# Mutating a minibinder against ATP synthase subunit delta

The target is ATP synthase subunit delta from Clostridium sp.

Target sequence: MPMEALREAAELVHTEPKLMQALADPEIYIEEKYAVIDRLFPEQTRNFIKLLCRQSEIQELDGITEAYQQYLDAHRRVLKATIYYVTPPDEKQLAGIEAFLKRQYQAEQVELRQVQNRDLIGGFVLEAEGQEYDWSLRGRLNNLTNELSRR

Starting binder: MESKSERKERINFIVQLLYLFNKLNDSGSDISSDEKLDIAQTLFKLYLNGKLDPKSLEKIIDKLA

Folding the sequences together gives this model.
């Protein structure tokens, strides 16, 4: 369920006090509440709204929506990263870089800033979370030299 | 009468349930919408009966990440 759909549901009950009153009323049959939910709420939210009504928690929807955003921010990482290049990466290279970053940092989304750096010999340098991934030719030569020195 | 602290804990548990079910959707599981609702109700009843707390649910959520 997208956060946008949940916010839409919360705004609906906030702007329609009679709707909240009906959904929170224990004297209204749950099947009637389900019919109203199926007619008025975004499809992706309907089962969650039904759960809240069934458990008498619908009056907490605004608080739940705000707390869920805070919870998502704590558990999801929108990873901000910068790629340095001589030649701009193509779409296939960008997709691979984003897939790598999502796996490496367990991020859900990546905001990738592209910066040209003509001082690179070739390839890419990727910077994220204070870490540098040097896939440039210079970086590959340095890694080989370091491996030989450690032996 | 529920304190402000107890209300906040209850809301946090509901938020954890919501996150858990979005994670189940993303994992490509074959759990139906009705089954998700039944699981959520069961977990919430365990919480209300003092048999499941937010810390324990968080550990379950972390194992699914």
């Amino acid at each position: 369920m997208p956060m946008e759909a949940l916010r839409e549901a919360a705004e609906l009950v906030h702007t329609e006090p009679k709707l909240m009153q009906a959904l929170a009323d224990p004297e209204i049959y749950i099947e009637e509440k389900y019919a109203v939910i199926d007619r008025l709420f975004p499809e992706q939210t309907r089962n969650f709204i039904k759960l809240l009504c069934r458990q008498s928690e619908i009056q907490e929807l605004d608080g739940i929506t705000e707390a869920y955003q805070q919870y998502l921010d704590a558990h999801r990482r929108v990873l901000k990263a910068t790629i340095y290049y001589v030649t701009p990466p193509d779409e296939k290279q960008l997709a691979g870089i984003e897939a790598f970053l999502k796996r490496q940092y367990q991020a859900e989304q990546v905001e990738l800033r592209q910066v040209q750096n003509r001082d690179l010999i070739g390839g890419f340098v990727l910077e994220a979370e204070g870490q540098e991934y040097d896939w440039s030719l210079r970086g590959r030569l340095n890694n080989l030299t370091n491996e030989l020195s450690r032996r | 009468m529920e304190s402000k602290s107890e209300r906040k804990e209850r809301i946090n548990f509901i938020v954890q349930l919501l996150y858990l079910f979005n994670k189940l959707n993303d994992s490509g599981s074959d759990i139906s919408s009705d089954e998700k609702l039944d699981i959520a109700q069961t977990l919430f009843k365990l919480y209300l009966n003092g048999k499941l707390d937010p810390k324990s649910l968080e550990k379950i959520i972390d194992k699914l990440a």

All structures and binding effects described here come from computation, and none has been measured.

## Around target Y68 and Y71

The first design carries E58K, in binder helix 3, where the glutamate hydrogen-bonds to target Y71 and H75. Predicted affinity falls, so the starting binder remains the running best. The lysine only grazes H75, and the likely cost is the reversed charge, the lost hydrogen bonds, or both.

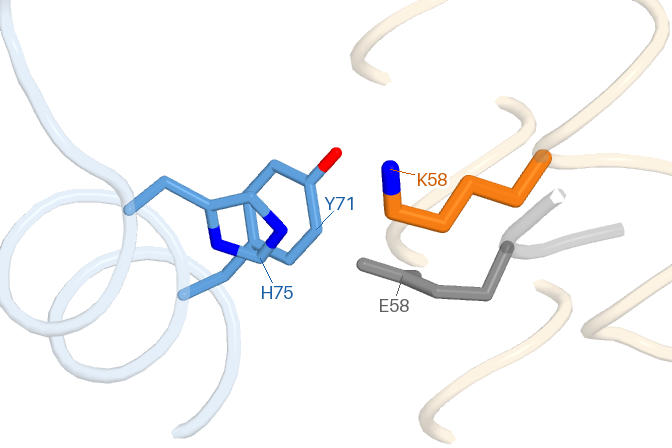
E58K beside target Y71 and H75, with the old side chain in gray, the new one in orange and target residues in blue. These views use one predicted model apiece and draw its polar contacts as dashes; the text follows the consensus of the predictions, so the two can differ.

The next design pairs E58D, which shortens that same glutamate, with I61P, at a helix 3 residue that just brushes target Y71. The calculation strongly disfavors the pair. Neither new residue holds a target contact, and binder Q16 and Y19 lose some packing. Aspartate may be too short and proline may distort the helix, but their effects cannot be separated.

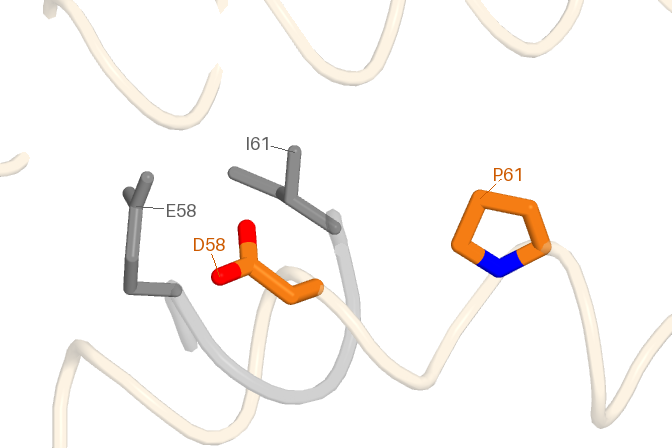
E58D and I61P, with the old binder overlaid on the new pose.

Y19D replaces a helix 1 ring that lies against target Y68, Y71, L72 and H75. Predicted binding is essentially unchanged, and the mutation is not kept. The aspartate hydrogen-bonds to Y71, while binder F21 gains contact with target F48 and L51, perhaps offsetting the lost ring. Binder E58 loses its hydrogen bonds here too, which suggests that they alone do not explain E58K.

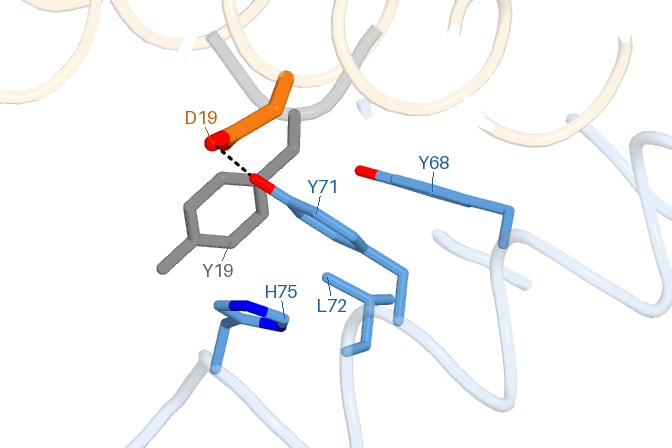
Y19D with target Y68, Y71, L72 and H75.

L18A trims a helix 1 leucine that touches target M1, F48 and Y68. The design comes out about level with the running best, which stays. Alanine still reaches F48 and Y68, and binder F21 again meets F48, so the full bulk of leucine seems dispensable.

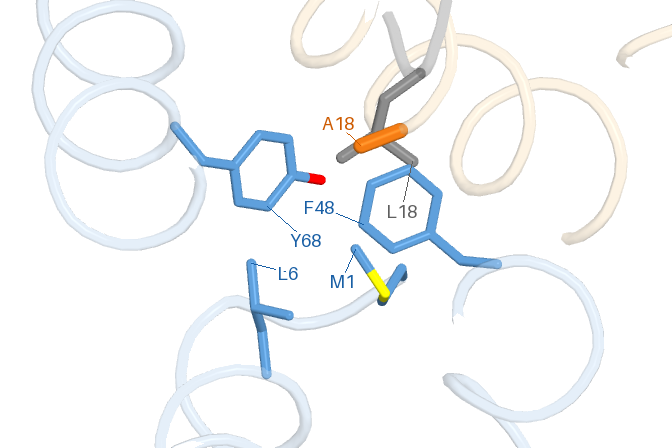
L18A among target M1, L6, F48 and Y68.

Y19H puts a smaller ring in place of the tyrosine lying along target Y68, Y71, L72 and H75. Predicted affinity holds steady, and tyrosine is retained. Like aspartate, histidine keeps only Y71 and hydrogen-bonds to it, while binder L17 and F21 pick up nonpolar contacts that may compensate.

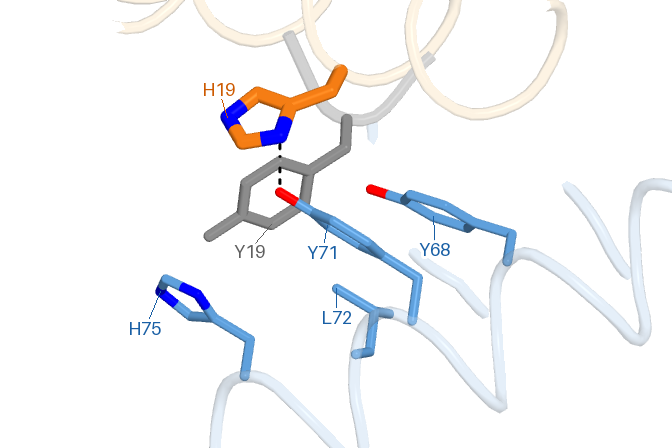
Y19H with target Y68, Y71, L72 and H75.

## Target F48 and the acidic patch at E57 and E60

F21M changes a helix 1 phenylalanine that has no stable target contact in the running best. Predicted binding is improved, and this design becomes the running best. Methionine settles against target N47 and F48, and binder S33 gains a backbone hydrogen bond to N47. A flexible nonpolar chain probably fits this surface more easily than a rigid ring.

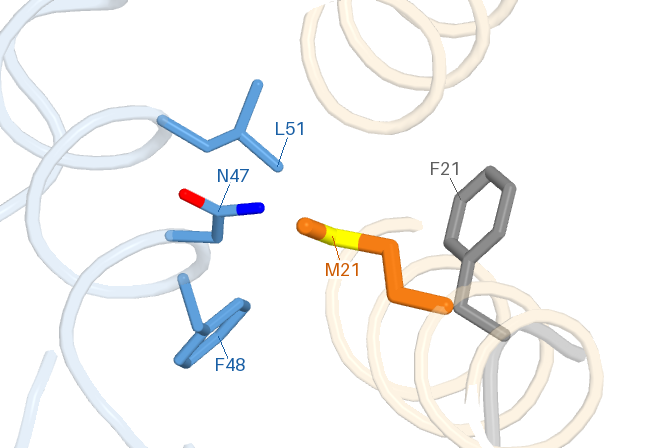
F21M near target N47, F48 and L51.

I11T and M21N make two helix 1 positions polar: I11, which rests on target I64, and M21, which covers target N47 and F48. The modelled interaction gets weaker, and both are dropped. Threonine still touches I64, but asparagine loses F48 and hardly reaches N47, and binder R10 loses its salt bridge to target E60. Reduced nonpolar contact is a plausible cause, though neither mutation is tested alone.

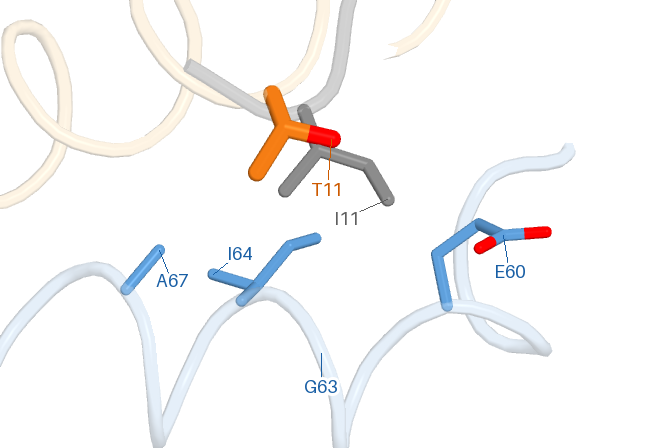
I11T with target E60, G63, I64 and A67.

R10H replaces the helix 1 arginine that forms salt bridges with target E57 and E60. Predicted affinity falls sharply, so arginine stays. Histidine makes only glancing contact with E57, and no other contacts change. Being shorter and mostly neutral, it presumably lacks both the reach and the charge this acidic patch needs.

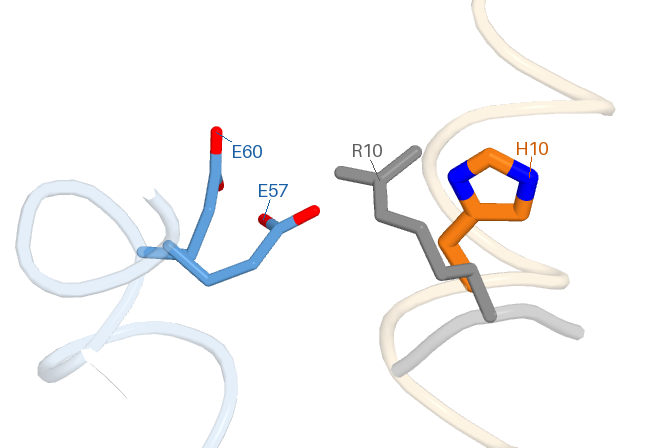
R10H opposite target E57 and E60.

The next design combines L18I, at the leucine touching target M1, F48 and Y68, with A40I, at a helix 2 alanine against target L51. It is disfavored by the calculation and set aside. Binder I18 loses M1, I40 keeps L51, and the backbone bond from binder S33 to target N47 disappears. Branching near the backbone at 18 or extra bulk at 40 could be shifting the fit.

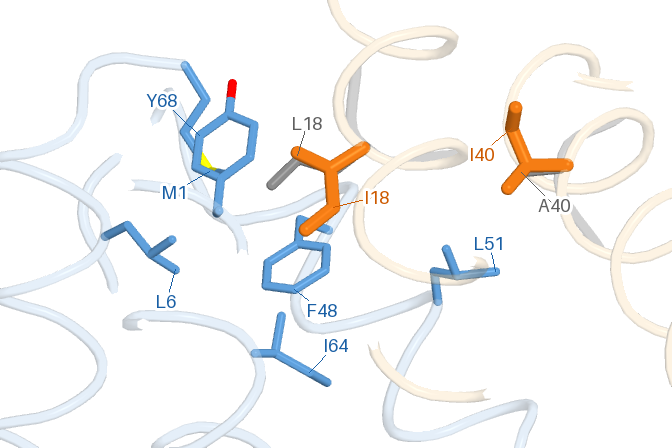
L18I and A40I with target M1, L6, F48, L51, I64 and Y68.

I14L reshapes a helix 1 side chain sitting among target F48, E57 and I64. Predicted affinity rises, and I14L joins F21M in the running best. Leucine gives up F48, and binder N22 loses its bond to the target M1 backbone, but binder I11 now reaches target E60 and binder L18 reaches target L6. The gain may come from how the whole helix sits, or from leucine's greater preference for helices.

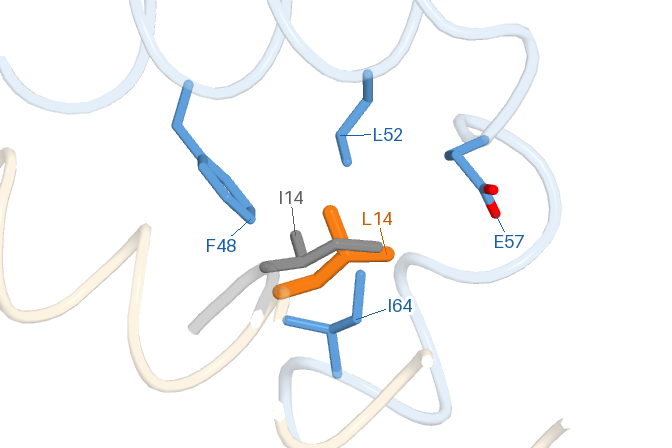
I14L among target F48, L52, E57 and I64.

## The target's N-terminus and the surface from N47 to Q55

L18F enlarges the leucine that now contacts target M1, L6, F48 and Y68. The calculation shows no clear preference, so leucine remains. The ring trades M1 for target P2 and T45, while binder N22 loses its hydrogen bond to Y68. These gains and losses may simply cancel.

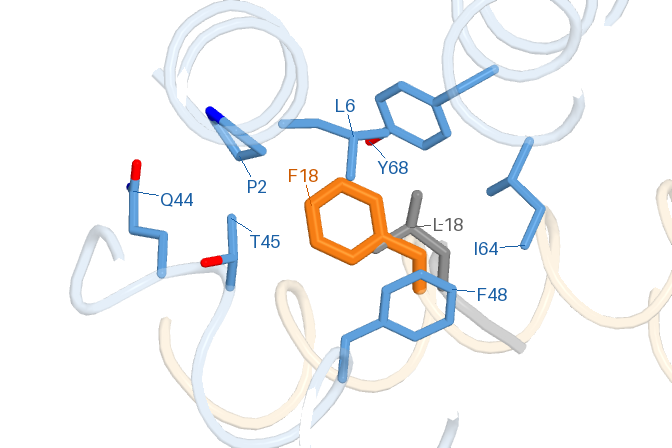
L18F with target P2, L6, T45, F48 and Y68.

S33D and L37I both lie in helix 2, where S33 makes its backbone hydrogen bond to target N47 and L37 leans on target K50, L51 and R54. The modelled interaction gets stronger, and both enter the running best. Aspartate hydrogen-bonds to N47 and lies against it, while isoleucine exchanges L51 for N47. A closer fit around N47 may be the reason, possibly helped by negative charge near a basic stretch of the target, but the credit belongs to the pair.

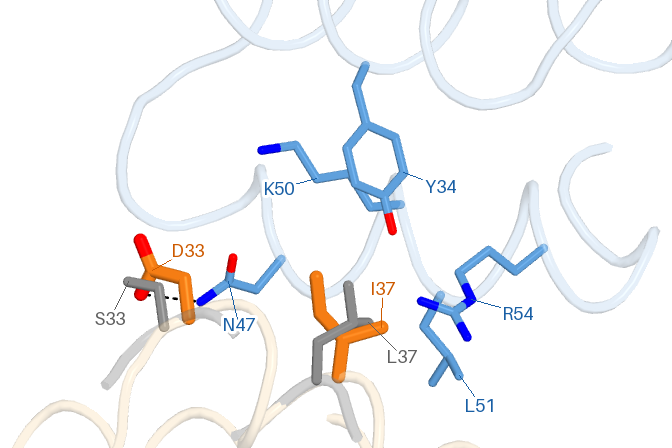
S33D and L37I with target Y34, N47, K50, L51 and R54.

L18F is tried on this new background, where the leucine still touches target M1, L6, F48 and Y68. Predicted binding is again about unchanged, and the mutation is left out. The ring makes the same trade as before, suggesting that the helix 2 mutations have little influence on this pocket.

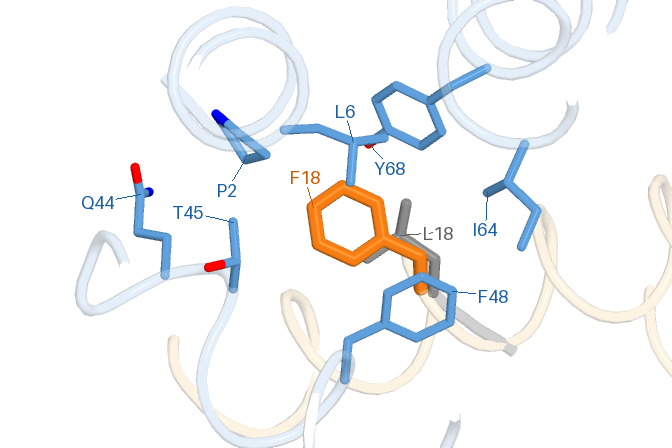
L18F surrounded by target P2, L6, T45, F48 and Y68.

Another design couples L18F, in that same pocket, with N22L, at the helix 1 asparagine that touches target M1 and hydrogen-bonds to target Y68. Predicted affinity stays about where it was, and neither is carried forward. Both new side chains meet target P2, and the hydrogen bond to Y68 is gone. Added nonpolar contact seems to stand in for that bond without a net gain.

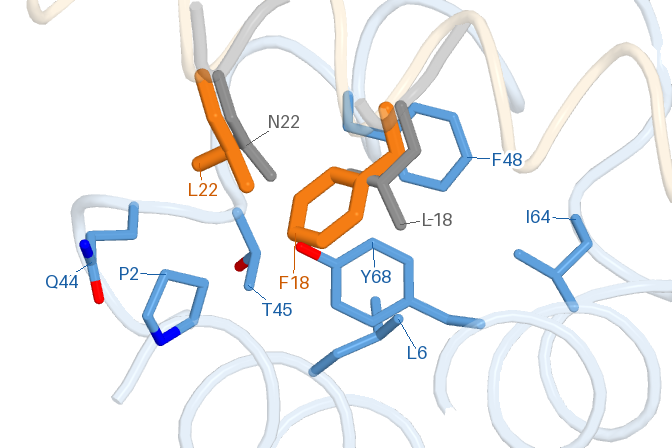
L18F and N22L with target P2, L6, F48 and Y68.

Q41D alters a helix 2 glutamine that hydrogen-bonds to target R54 and Q55. The modelled interaction is about as strong as before, so glutamine stays. Aspartate forms a salt bridge with R54 and still bonds to Q55. The cost of stripping water from the charged group may offset what the bridge provides.

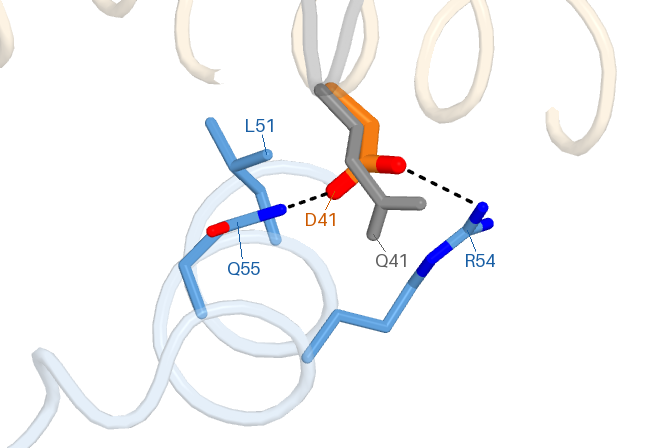
Q41D beside target L51, R54 and Q55.

K45E reverses the charge of a helix 2 lysine that only skims target Q55. Predicted binding is effectively unchanged, and the running best stands. Glutamate gains a hydrogen bond to Q55 while binder Q41 loses its own, so the bond appears merely to change hands.

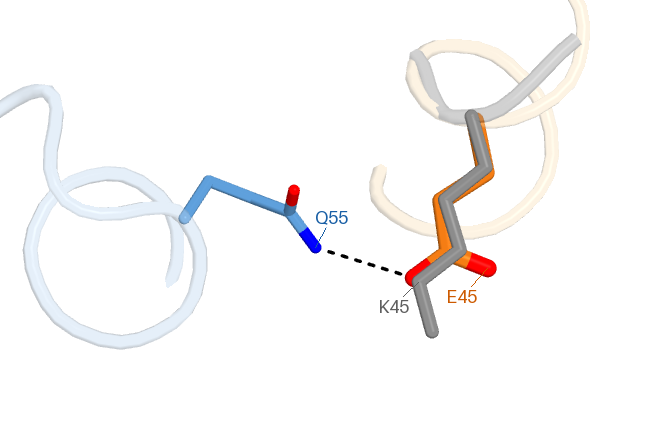
K45E beside target Q55.

## The whole interface

The best design overall carries I14L, F21M, S33D and L37I. The calculation favors it by a wide margin over the start and predicts its interface with confidence.

Final binder: MESKSERKERINFLVQLLYLMNKLNDSGSDISDDEKIDIAQTLFKLYLNGKLDPKSLEKIIDKLA

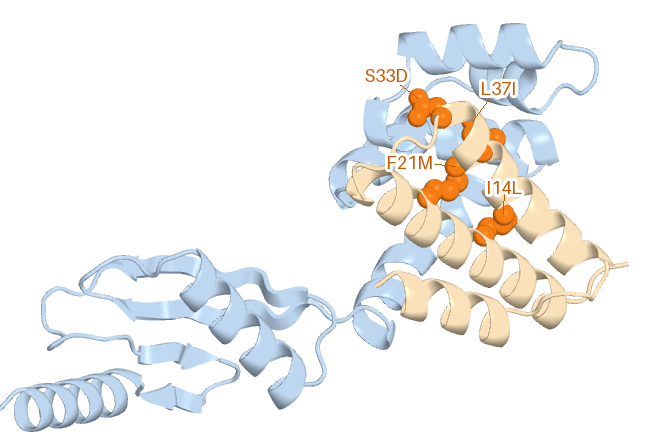
The final complex, with the target in pale blue, the binder in pale orange and the side chains that differ from the start as orange spheres.

The predictions favor a long, positive side chain at binder position 10, facing target E57 and E60. Further along helix 1 they favor nonpolar side chains of the appropriate shape: leucine at 14 against target I64, and methionine at 21 against target N47 and F48. On helix 2 they favor D33 together with I37 around target N47. On helix 3 they favor glutamate at 58, which in the final model hydrogen-bonds to target Y71 and forms a salt bridge with target R76.

Binder positions 18, 19, 41 and 45 accept the single mutations tried with little predicted effect, so a new contact there need not mean a gain. The changes to avoid, by these predictions, are histidine at 10, lysine at 58, and three pairings: E58D with a proline at 61, polar residues at both 11 and 21, and isoleucines at both 18 and 40.